The target was a histidine kinase/HSP90-like ATPase domain-containing protein from Microbacteriaceae.

Target sequence: MSTSSFEVEATVESLDVVQDHFARWWDGLGIDDPALRFKLETALAEIAANIVEHTRRTDREAGRRYTVDLDATGQELTAVLTDNGRPADVDLGAVTMADVHEESGRGLALAIAALDRLEHRHEHGRNVWTLVCER

Starting nanobody, numbered sequentially along the chain: EVQLVESGGGLVQPGGSLRLSCTTSTSNFSEYIMGWYRQAPGKQRELVASITPDGETNYADSMKGRFTISRDNARNTVFLEMNNLTTEDTAVYYCNAIHIGEGNNMRVYWGQGTQVTVSS

The two are predicted to dock like this:
Amino acid sequence: MSTSSFEVEATVESLDVVQDHFARWWDGLGIDDPALRFKLETALAEIAANIVEHTRRTDREAGRRYTVDLDATGQELTAVLTDNGRPADVDLGAVTMADVHEESGRGLALAIAALDRLEHRHEHGRNVWTLVCER
Amino acid sequence: EVQLVESGGGLVQPGGSLRLSCTTSTSNFSEYIMGWYRQAPGKQRELVASITPDGETNYADSMKGRFTISRDNARNTVFLEMNNLTTEDTAVYYCNAIHIGEGNNMRVYWGQGTQVTVSS
């Protein structure tokens, strides 16, 4: 009920699968808070798209996958995305983009603006993104 | 954990000015990308301005020329000077700190926010 865990290919086509899993998980929580849903859902979509684009640029071999773990407590909602790609690009340009209303290439900046906490680590051959919205 | 404390908000008339301050609890302040964000009622939180460890600034297009971000590394403080304020600038303003460390590890910290109200 409060958790969901799934794995998808790091492809554009699989972004809809992530959205479908999120929608089912969200509906199962029974929370009537569209603004909270929008925050986490938007950030999740942006980080998932970042993983897909990073994989495309840095790993030509097909078949890369990532796991999404969704969790809800009485205090916060958490999404953790884990892949086994090369270290994600986290650079000053990506985190300092000022106009989040432009649609081009600003996914990390949108996620930062939406979330209460955002963390990225690369450890043990994995990228781990942790996204938190406080209830 | 890094704590961020904003101050300087308040009520101001259109055309007026305010200076926001944000003080951090970290000894590593000079390593952080500092920023100001704002959230108006019913809107998403948006970046206003950011400043890198080496002083490079970036501004949302709508704030260029009216707002100035600066930092004082000796006092662990970032500032937002806001001029020519309009009612559209009414929002809660949040201080933000981003650390990008070894191995491209990233962590984002937020303050609790300070209210700015621009009203006749």

All structures and changes in binding described here were computed, and none was measured.

## Mutant 1: V108→I

V108→I, in CDR3, greatly improved predicted binding. The valine had rested against target I112, its backbone hydrogen-bonded to that of target L118. Isoleucine preserved this arrangement and also packed against target R117 and L118. Its extra carbon probably filled spare room while retaining the β-branched shape that suits a strand. This mutant became the running best.

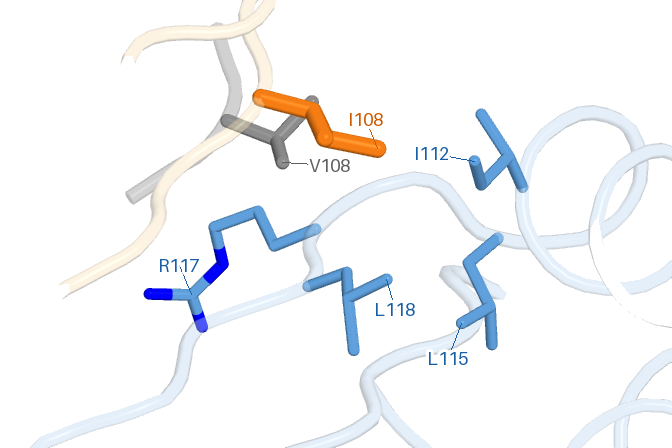
V108→I beside target I112, L115, R117 and L118, with the old side chain in gray, the new one in orange and target residues in blue. Only one of the repeated predictions is pictured each time, with dashes for its possible hydrogen bonds; only those that persist from model to model count as bonds in the text.

## Mutant 2: M106→I

Predicted binding fell sharply with M106→I in CDR3, and the methionine stayed. Both residues paired with the backbone of target H120, but methionine lay against target L118, whereas isoleucine met V90, H120 and W129. Binder R45 also lost its hydrogen bond to the backbone of target A113. A long, flexible side chain may fit here in a way that a branched one cannot.

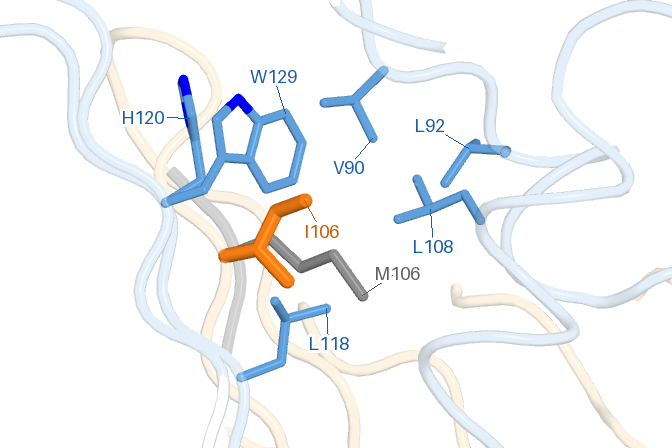
M106→I among target V90, L108, L118, H120 and W129.

## Mutant 3: I108→F

I108→F was expected to hurt badly and was not kept. The ring added target L115 and D116 to the isoleucine's contacts, but the backbone hydrogen bond to target L118 disappeared, as did the bond from binder R45 to the backbone of target L115. Phenylalanine was probably too bulky to let the main chains pair, and touching more of the target did not compensate.

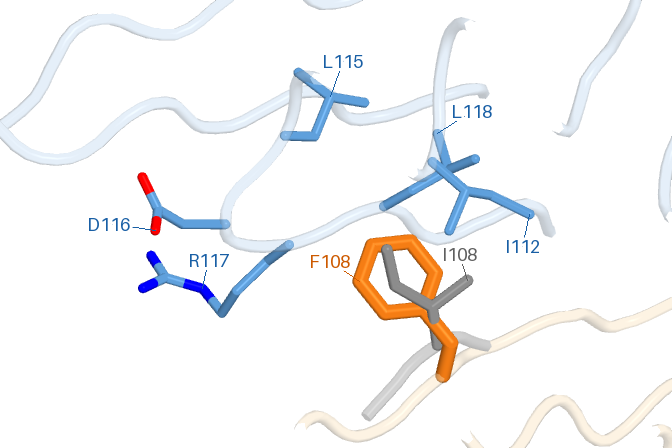
I108→F with target I112, L115, D116, R117 and L118.

## Mutant 4: N104→G

The CDR3 mutation N104→G reduced predicted binding, so asparagine remained. The backbone hydrogen bond to target H120 survived. Elsewhere, binder I100 left target L92, while binder I98 and M106 picked up target I112 and V90, respectively. These exchanges did not clearly explain the loss, although glycine may have made the loop too flexible.

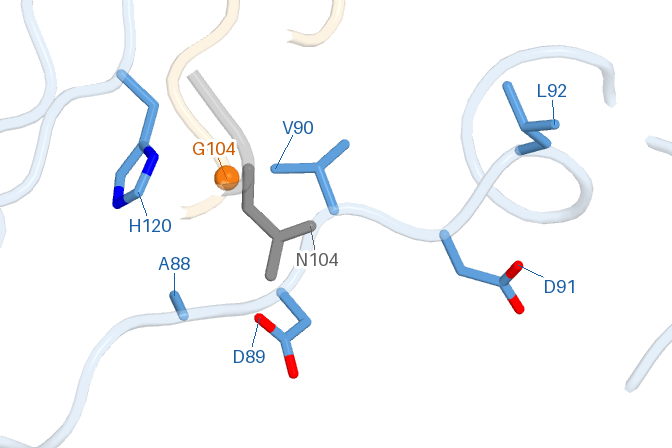
N104→G near target A88, D89, V90 and H120.

## Mutant 5: G101→D/G103→E

Together, G101→D/G103→E improved predicted binding, and both entered the running best. Neither new CDR3 residue made a lasting contact with the target; of the glycines, only G103 had even grazed it, at H120 and H122. Binder M106 gained target V90 and binder I100 lost target L92, but both shifts had also accompanied the unfavorable N104→G. A stiffer loop or the added negative charge might have been responsible, and neither mutation could be credited alone.

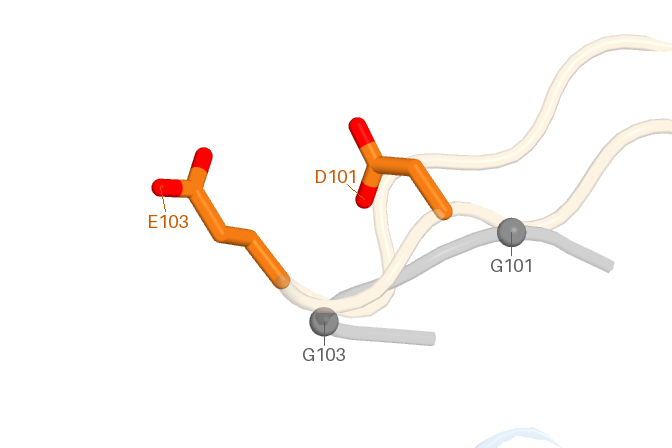
G101→D/G103→E, with no target residue near enough to be drawn.

## Mutant 6: N58→G

With N58→G in CDR2, predicted binding was essentially unchanged, and the running best stood. Asparagine had lain against target T96 and M97 and hydrogen-bonded to the T96 backbone, whereas glycine only brushed target H101. Those asparagine contacts apparently contributed little, perhaps because water could satisfy the same polar groups.

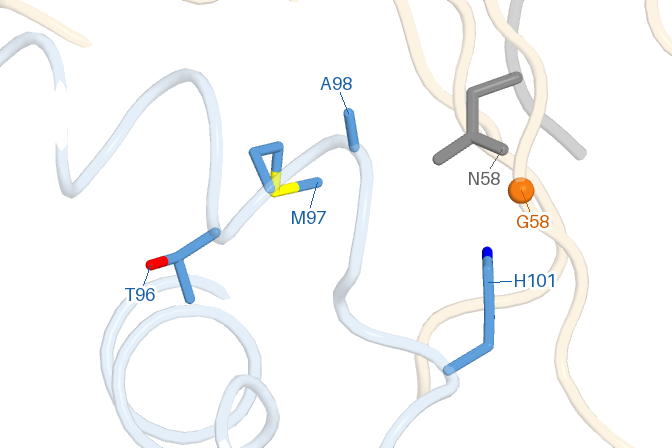
N58→G alongside target T96, M97, A98 and H101.

## Mutant 7: N58→L

N58→L made no appreciable difference to predicted binding and was not carried forward. Leucine still touched target T96 and M97 but could not supply the asparagine's hydrogen bond. Binder S50 also lost its hold on target T96, while binder I100 gained target V95. With glycine, leucine and asparagine about equivalent, position 58 looked permissive.

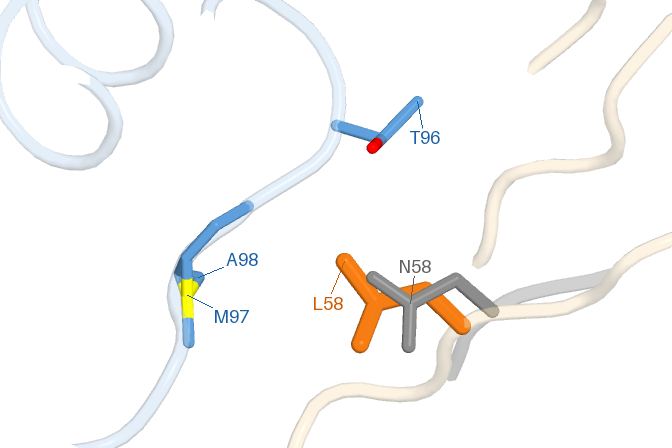
N58→L next to target T96, M97 and A98.

## Mutant 8: E103→D

E103→D left predicted binding about where it was, and glutamate was retained. The glutamate had no persistent partner, and aspartate merely skimmed target H122, so the length of this acidic side chain seemed unimportant. Binder S50 lost its hydrogen bond to target T96, and binder N58 its packing against target T96 and M97, at no evident net cost.

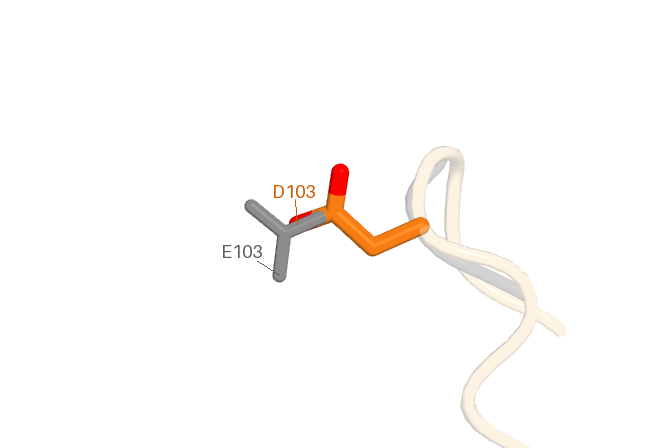
E103→D, with no target residue within drawing distance.

## Mutant 9: S50→N

S50→N, in CDR2, was expected to help, and it joined the running best. Asparagine stayed against target T96 but gave up the serine's hydrogen bond to that residue's backbone, and binder N58 lost its contacts with target T96 and M97. In exchange, binder I33, I98 and I100 gained contacts with target T96, I112 and V95, respectively. The benefit may have come from this closer seating of nonpolar side chains, outweighing the lost hydrogen bonds.

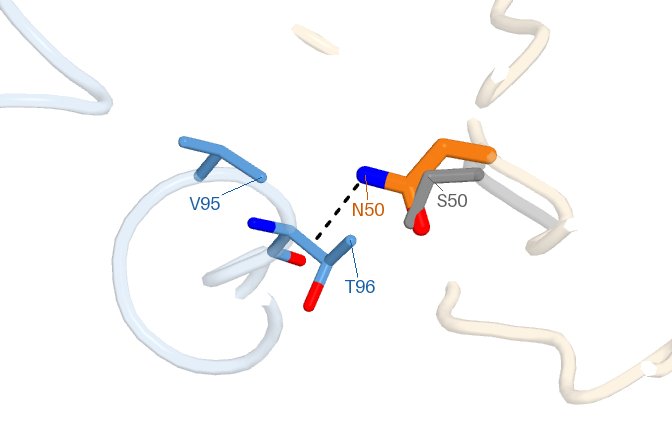
S50→N beside target V95 and T96.

## Mutant 10: I100→L/I108→T

Predicted binding was greatly reduced by I100→L/I108→T, and neither mutation was kept. Binder I100 had covered target V90 and V95, and binder I108 had covered target I112, R117 and L118. The mutant could not be placed reliably on the target, so its contacts were unknown. A hydroxyl at the largely nonpolar site around position 108 was a plausible liability, but the altered branching at 100 could also have mattered.

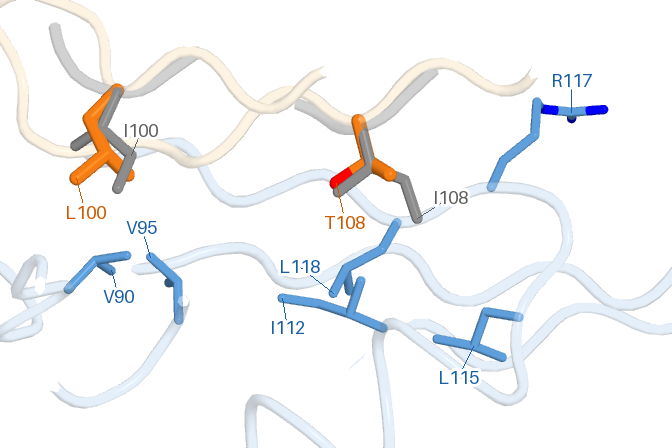
I100→L/I108→T laid onto the earlier design's pose, with target V90, V95, I112, R117 and L118.

## Mutant 11: N50→F

N50→F brought a large drop in predicted binding and was discarded. Phenylalanine touched target T96, as asparagine had, and binder W110 gained target I112. However, binder I33 came away from target T96 and binder I100 from target V95, undoing contacts that had arrived with S50→N. The ring may have propped this part of the interface apart.

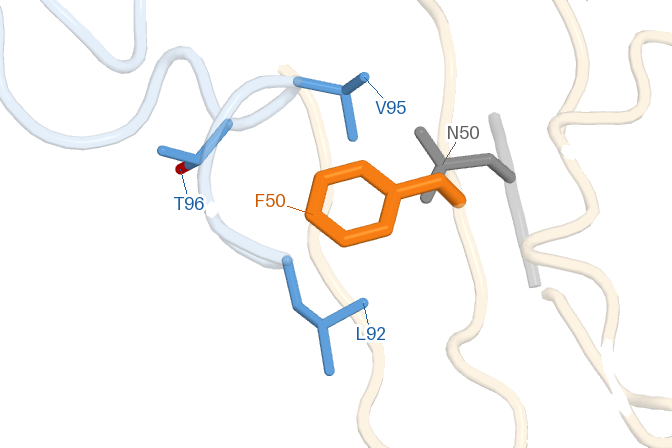
N50→F with target L92, V95 and T96.

## Mutant 12: I33→A

In CDR1, I33→A reduced predicted binding, leaving the running best as it was. Isoleucine had spanned target L92, V95 and T96, while alanine scarcely reached L92. Binder P53 and I100 gained contact with target L92, and binder I98 traded target I112 for V95. This rearrangement apparently could not replace the missing hydrophobic bulk.

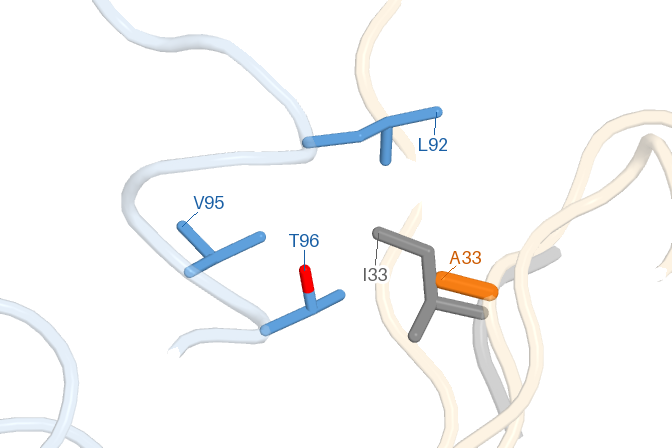
I33→A facing target L92, V95 and T96.

## Mutant 13: I33→M

I33→M was expected to hurt, so isoleucine again stayed. Methionine reached the same target residues, L92, V95 and T96. Binder M106 and W110 gained target I112, but binder I100 lost target V95. The contacts gave no decisive explanation; taken with the alanine result, they suggested that the site favored both the bulk and the compact, less flexible shape of isoleucine.

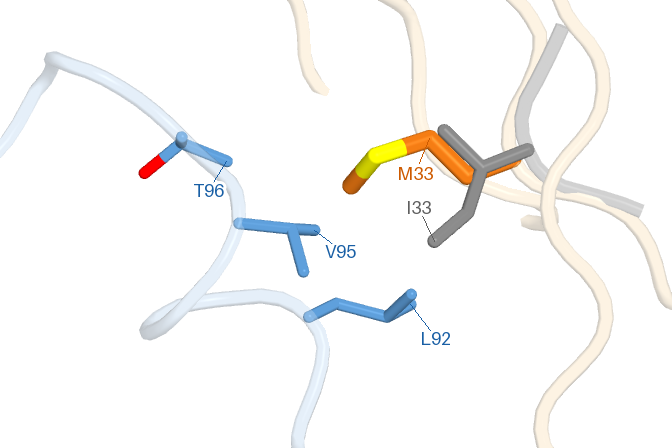
I33→M beside target L92, V95 and T96.

## Mutant 14: N50→Y

Predicted binding was reduced with N50→Y, which was not adopted. Tyrosine kept the contact with target T96 and added hydrogen bonds to it and to the backbone of target M97. Meanwhile, binder I98 lost target I112 and binder W110 gained it. The new polar bonds may explain why tyrosine cost less than phenylalanine, but both rings seemed too large for this position.

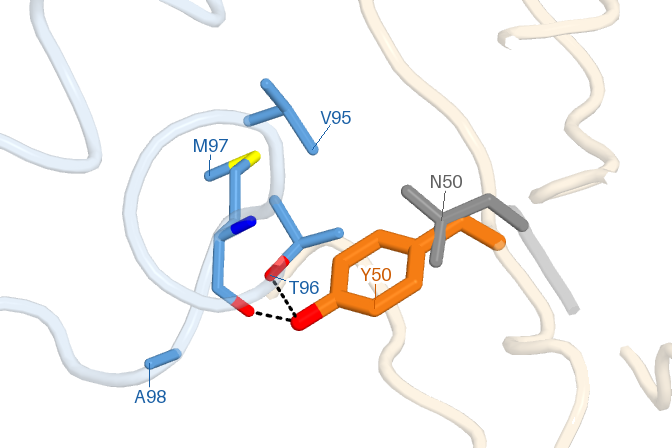
N50→Y near target V95, T96, M97 and A98.

## Mutant 15: N50→F/I98→P

The pair N50→F/I98→P severely reduced predicted binding and was dropped. In the running best, binder N50 had touched target T96 and binder I98 target I112, but the mutant yielded no trustworthy model of the complex for comparison. N50→F had already been very damaging alone. Proline, which lacks a backbone NH, might also have distorted the base of CDR3, although its effect was not isolated.

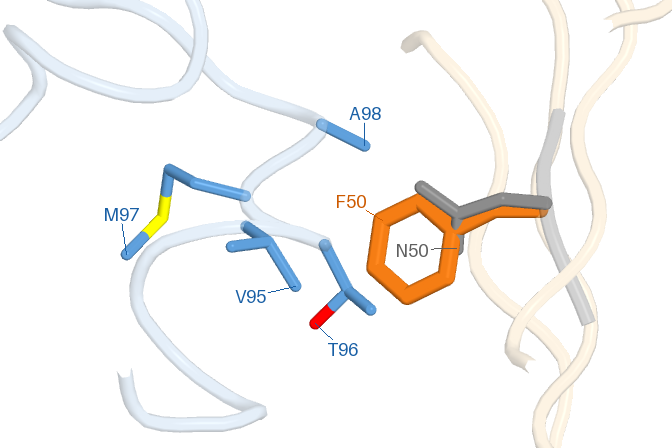
N50→F from the double mutant, laid onto the earlier design's pose, with target V95, T96, M97 and A98.

## The final design and the target's preferences

The best design overall was mutant 9, carrying S50→N/G101→D/G103→E/V108→I. Its predicted binding was greatly improved over the start, and its interface was modelled with confidence.

Final sequence: EVQLVESGGGLVQPGGSLRLSCTTSTSNFSEYIMGWYRQAPGKQRELVANITPDGETNYADSMKGRFTISRDNARNTVFLEMNNLTTEDTAVYYCNAIHIDEENNMRIYWGQGTQVTVSS

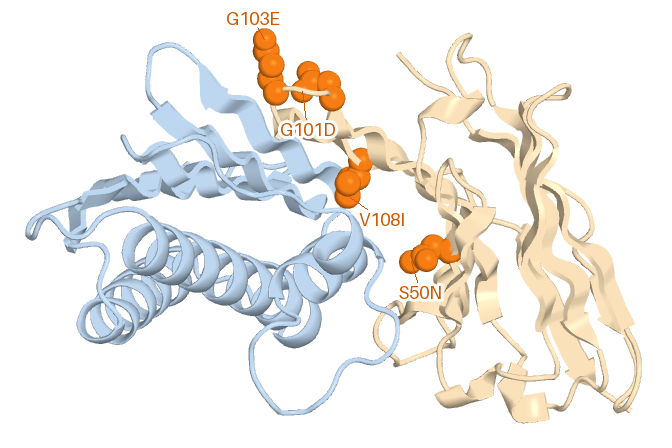
The whole final complex, with the target in pale blue, the binder in pale orange and side chains that differ from the start as orange spheres.

The predictions favored a CDR3 that paired its backbone with the target strand at L118 and H120, using isoleucine at binder position 108 and methionine at 106. In the final model, that methionine reached target V90, L108 and L118. Binder I33, I98 and I100 extended the nonpolar contact across target V90, L92, V95, T96 and I112. The modest, polar asparagine did best at binder position 50, and at 104 it outperformed glycine. Framework Y37, Q44, R45 and W110 and CDR3 N105 also met the target but were never varied. The acidic pair at binder 101 and 103 was favored despite lacking steady contacts, while position 58 tolerated quite different residues.

The changes to avoid in the binder, by these predictions, were aromatic rings at 50 or 108, isoleucine at 106, alanine or methionine at 33, glycine at 104, and the combinations I100→L/I108→T and N50→F/I98→P. Side chains that fitted closely and preserved the backbone pairing appeared to matter more than extra contacts or side-chain hydrogen bonds.